Target, bacterial leucyl/phenylalanyl-tRNA--protein transferase: MSKPQPPSRLTTDLLLQAYRIGYFPMAEDRFAKEVFWVRPDIRGVIPLKGFHLPKSLRKVVRQDRFEVRLNTAFREVMRGCAAPRTNREQTWINGQILDVYDRLHLQGNAHSIESWRDGQLVGGLYGVSIGGAFFGESMFSTETDASKVALVHLVGRLLAGGFRLLDAQFQNDHLTQFGAQEIVAKEYQHMLNEALAVKGDMTALPAQIRGSTILQSITQTS

Starting binder: MEYSRKGNSLTLSAERIDESVIFNLDVILKGRLFEVQVISEDIDRESLKKSLRSLFSFVRMLLEFFIGDGEPVENIQTDEVIEDFLDEFLSQ

All structures and binding outcomes described here are computed, not measured.

## Variant 1

V36Y+I39L+F66W enlarges binder V36, which touches target F36 and V38, and F66, which touches target F170. It also replaces I39, which grazes target P6 and P7. With these substitutions, predicted binding drops sharply. No reliable bound structure emerges, so crowding by the larger rings is only a possible cause.

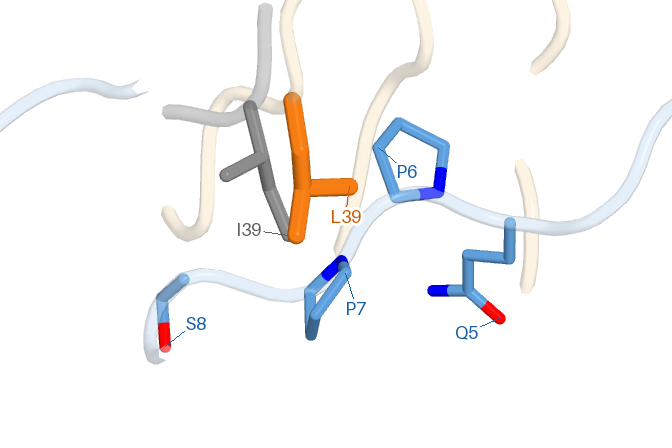
I39L near target Q5, P6, P7 and S8, with the old side chain gray, the new one orange and target residues blue. Dashes in these pictures mark polar contacts in a single prediction; the text goes by what most predictions agree on, which may be fewer bonds.

## Variant 2

L33I+S57T+F58M+F66H alters binder L33, backbone-paired with target D41, and three helix residues. S57 hydrogen-bonds to target E28, F66 touches F170, and F58 lies against M26, A27, E28, F36, V38 and W92. The computed affinity is severely compromised. The binder cannot be placed with confidence; losing the extensively packed F58 ring may contribute.

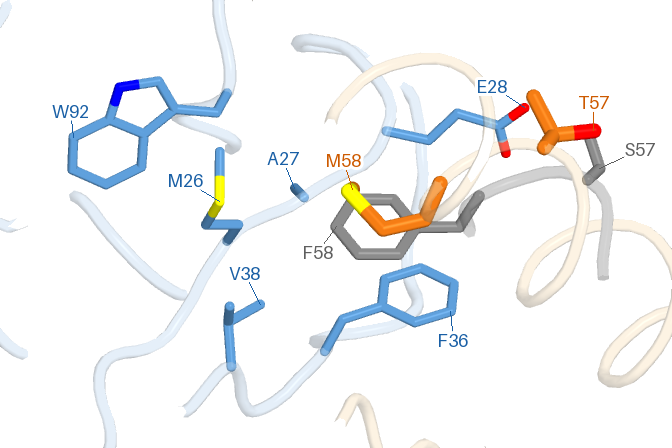
F58M and S57T near target M26, E28, F36 and W92.

## Variant 3

M61K replaces a binder helix residue resting against target E28 and Q90. The modelled complex strengthens, and this variant becomes the working design. K61 still touches E28 and hydrogen-bonds to its backbone, while binder R32 switches its salt bridge from target E182 to D41. A positive side chain probably suits the acidic E28 loop.

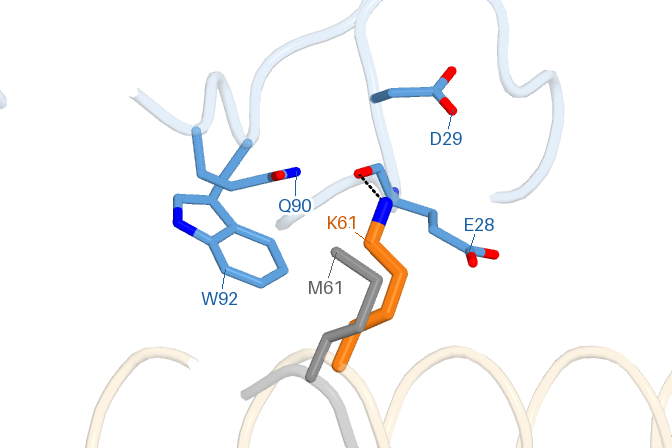
M61K near target E28, D29, Q90 and W92.

## Variant 4

Q37I+S54A+F65K changes binder strand residue Q37, which touches target K3 and Y23 and pairs with the W37 backbone. On the helix, S54 hydrogen-bonds to target E34, and F65 touches Q90 and W92. Predicted binding rises, and all three substitutions enter the working design. I37 keeps the pairing and lies against target Y23 and W37, A54 touches E34, and K65 retains W92. Strand-favoring isoleucine and helix-favoring alanine may help, but neither is tested alone.

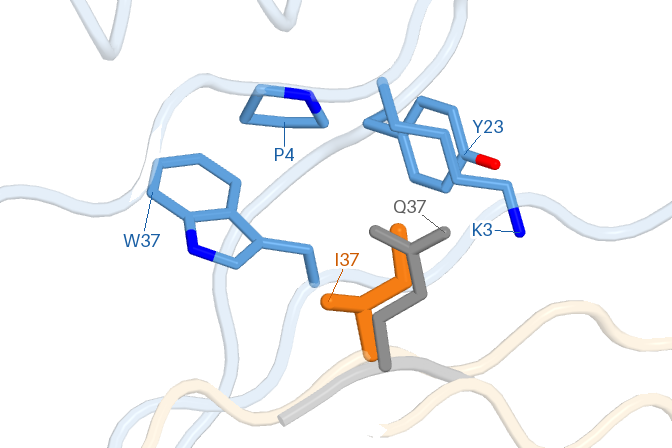
Q37I near target K3, P4, Y23 and W37.

## Variant 5

E35Y+F58Y+F66Q changes binder F58 in its pocket, F66 beside target F170, and E35, which hydrogen-bonds to Y23 and forms a salt bridge with R39. The expected affinity is much poorer. Y35 keeps the backbone pairing but neither side-chain bond, Y58 loses target A27, E28 and W92, and Q66 makes no lasting contact. Polar and nonpolar losses probably compound.

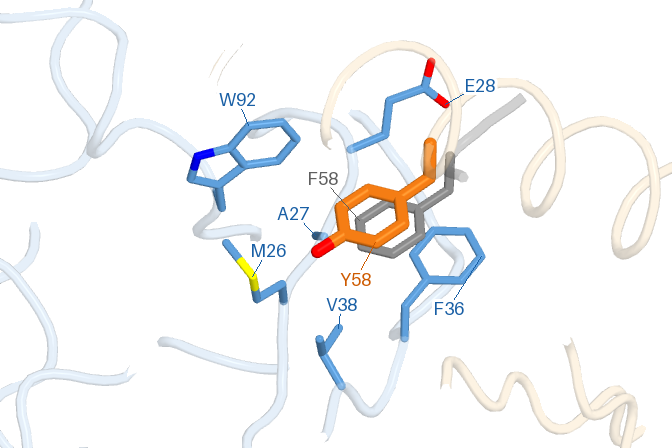
F58Y near target M26, E28, F36 and W92.

## Variant 6

S4E adds a charge to the binder's first strand, where serine has no persistent target contact. The modelled complex holds about as before, and the substitution is not kept. E4 also makes no steady contact, which likely explains the neutral result.

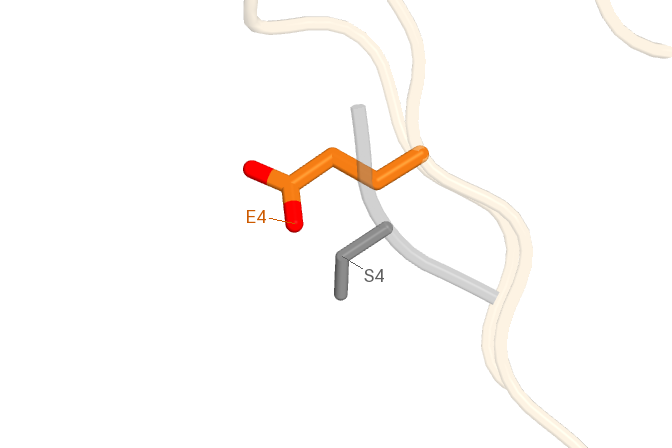
S4E, with no target residue close enough to show.

## Variant 7

S20A+E41Q+L55H alters binder S20, which grazes target P6, loop residue E41, which touches S8, and helix residue L55, which touches F36. Predicted binding goes down. A20 and Q41 lose their contacts, while H55 stays against target F36. Polar histidine may suit that aromatic neighbor less well than leucine does.

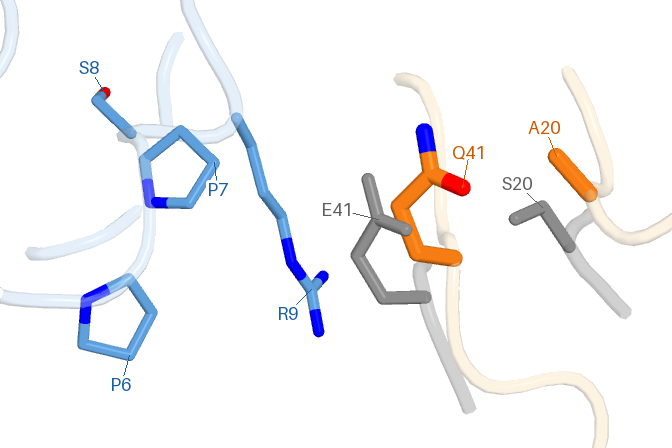
E41Q and S20A near target P6, P7, S8 and R9.

## Variant 8

L33Y+F34L+I37Y+F58Y changes the binder's pocket residue F58 and three strand residues: L33 at target D41, F34 at P40 and F170, and I37 at Y23 and W37. The computed affinity is greatly reduced. Backbone pairing survives and Y37 adds target K3 and P4, but L34 loses F170, and Y58 loses M26, A27 and V38. Binder S57 also loses its bond to target E28. The tyrosine hydroxyl may fit the largely nonpolar pocket poorly.

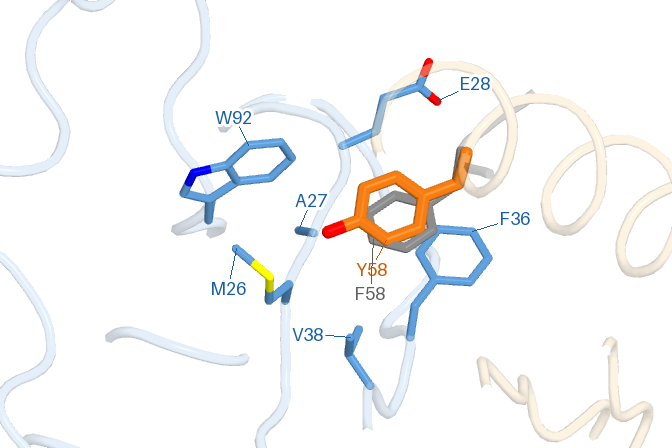
F58Y near target M26, A27, V38 and W92.

## Variant 9

R32H+L33Q+I39Y replaces binder R32, touching target I42, L33, paired with D41, and I39, touching P6. The modelled complex is essentially as stable as before, and the working design stands. Y39 hydrogen-bonds to the target backbone at P4 and Q5 and touches Q5, P6, P7 and W37. H32 disengages and Q33 loses one hydrogen bond, so gains and losses may cancel.

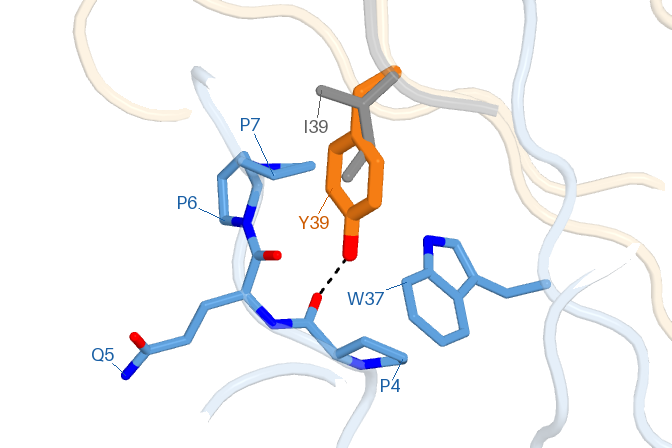
I39Y near target P4, Q5, P6, P7 and W37.

## Variant 10

E35D+E41R+F58A shortens binder E35, bonded to target Y23 and R39, reverses the charge of E41 beside target S8, and removes the F58 ring from its pocket. Predicted binding falls steeply. D35 preserves its bonds and R41 hydrogen-bonds to the target R9 backbone, but A58 reaches only target F36. The vacated pocket is the likeliest cause.

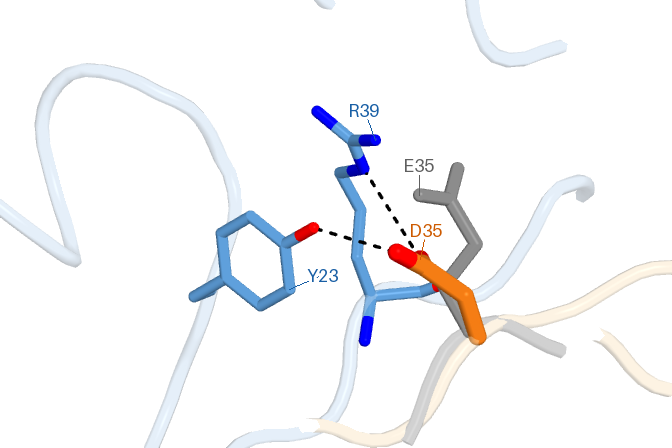
E35D near target Y23 and R39.

## Variant 11

F34Y adds a hydroxyl to the binder ring touching target P40 and F170. The expected affinity is conserved, and the substitution is not adopted. Y34 keeps only P40, while binder L62 reaches F170, perhaps compensating. Binder R32 regains its salt bridge to target E182, and L33 loses one bond to D41.

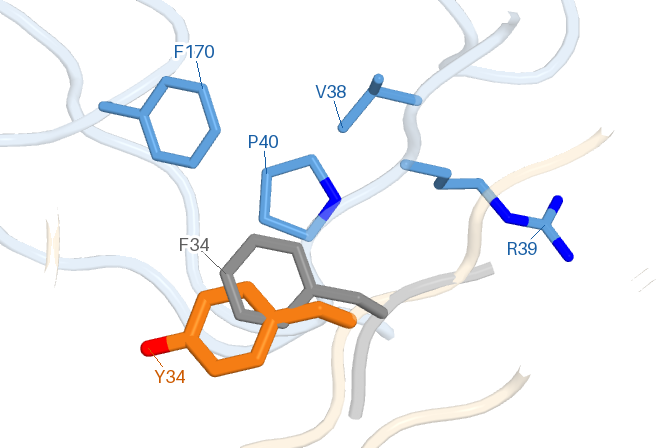
F34Y near target V38, R39, P40 and F170.

## Variant 12

F58E puts an acid in place of the binder ring surrounded by target M26, A27, E28, F36, V38 and W92. The modelled complex weakens drastically, and no dependable binding mode is found. This single substitution isolates position 58, where lost aromatic packing and a buried charge near target E28 are probably both costly.

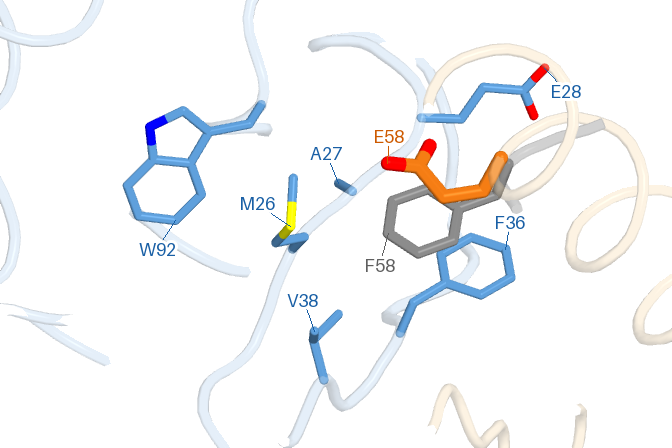
F58E near target M26, E28, F36 and W92.

## Variant 13

F34I+I39V+E41A+S51V changes binder F34 at target P40 and F170, I39 at P6, E41 at S8, and S51, which grazes E34. Predicted binding increases, and this becomes the working design. I34 keeps P40, V39 keeps P6, and A41 and V51 make only marginal contact. Binder L62 reaches target F170, and R32 forms a salt bridge with E182. Both shifts also accompany the neutral F34Y, so the contacts do not explain the gain.

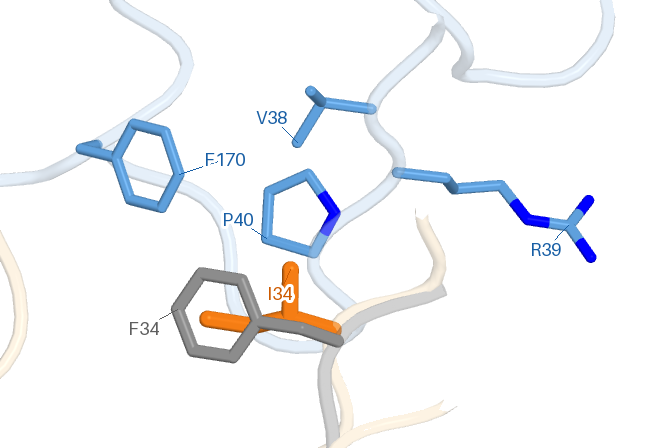
F34I near target V38, R39, P40 and F170.

## Variant 14

E35L+V38T+F58A+K65R alters binder E35, now bonded to target K3, Y23 and R39, and binder V38, which touches target E34 and F36. It also replaces F58 in its pocket and K65 beside target W92. The computed affinity suffers heavily. The strand slips in register: binder I34 takes over pairing with target D41, V36 with R39, and T38 with W37. L35 only brushes the target, A58 retains just F36, and R65 moves to Q90. Losing both a charged and an aromatic anchor plausibly allows the slip.

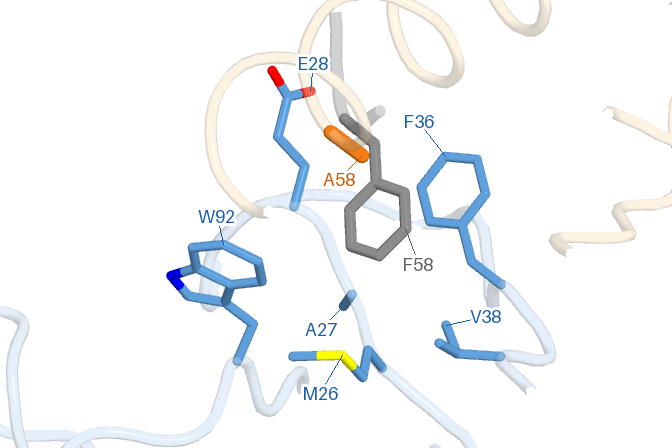
F58A near target M26, E28, F36 and W92.

## Variant 15

I34S+L55F+F66L replaces binder I34 at target P40, L55 at F36, and F66 at W92 and F170. The modelled complex weakens. S34 hydrogen-bonds to the target D41 backbone, but binder L33 loses its bonds there and R32 loses its salt bridge. F55 keeps target F36, while L66 loses W92. A disturbed strand end and thinner helix packing may share the blame.

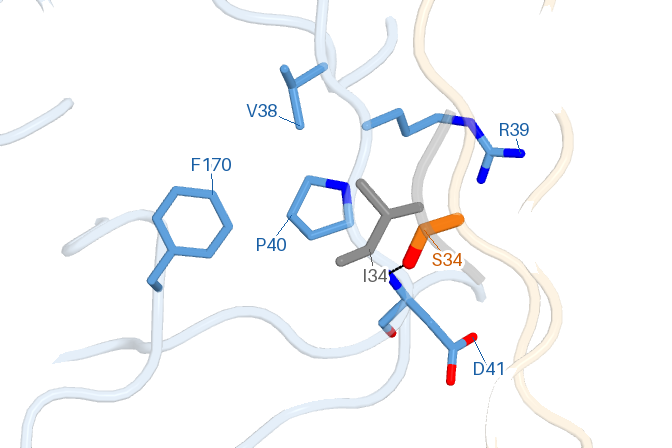
I34S near target R39, P40, D41 and F170.

## Variant 16

L62A trims a binder helix residue touching target M26, W92 and F170. Predicted binding stays about level, and the working design retains leucine. A62 keeps only W92, but binder F66 now reaches M26, which may offset the loss.

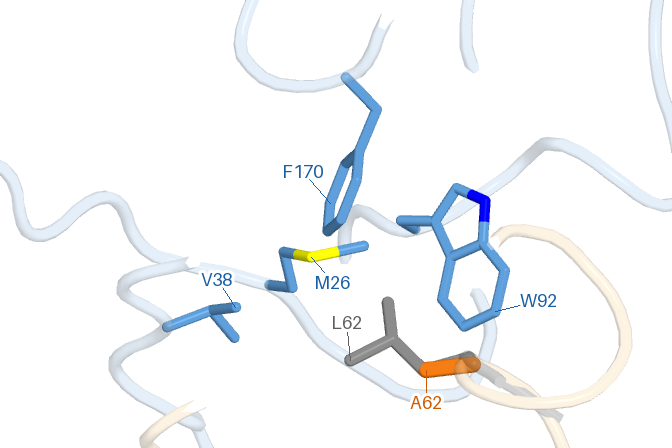
L62A near target M26, V38, W92 and F170.

## Final design and target preferences

The best design is variant 13, which carries F34I+Q37I+I39V+E41A+S51V+S54A+M61K+F65K. It has a confidently modelled interface and is predicted to bind far better than the starting binder.

Final sequence: MEYSRKGNSLTLSAERIDESVIFNLDVILKGRLIEVIVVSADIDRESLKKVLRALFSFVRKLLEKFIGDGEPVENIQTDEVIEDFLDEFLSQ

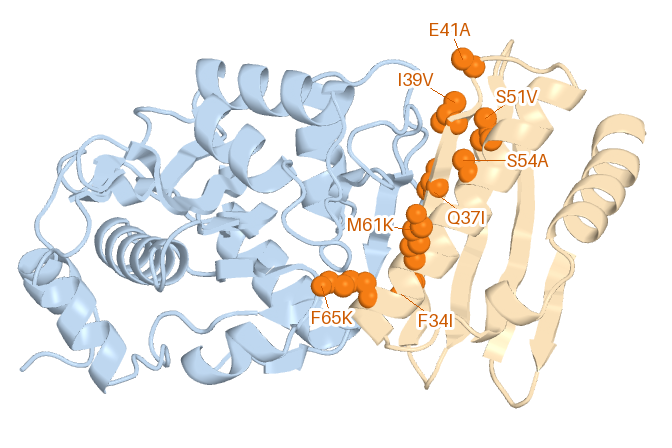
The final complex, with the target pale blue, the binder pale orange and side chains that differ from the start as orange spheres.

The predictions favor a binder strand whose positions 33, 35 and 37 pair with the backbone of target D41, R39 and W37. An acid at binder 35 complements target K3, Y23 and R39. Branched nonpolar residues suit binder 34 and 36 to 39, and position 34 does not need a ring.

On the binder helix, the clearest preference is phenylalanine at 58, among target M26, F36, V38 and W92. Every variant replacing it is predicted to bind far worse, although only glutamate is tested alone. Lysine is favored at binder 61, where it forms a salt bridge with target E28 in the final model. Binder 62 tolerates alanine, and 65 accommodates lysine against target W92.

The predictions argue against shrinking binder F58 or making it polar. They also caution against removing the acid at 35 or replacing L55 or F66, though that evidence comes only from combined substitutions.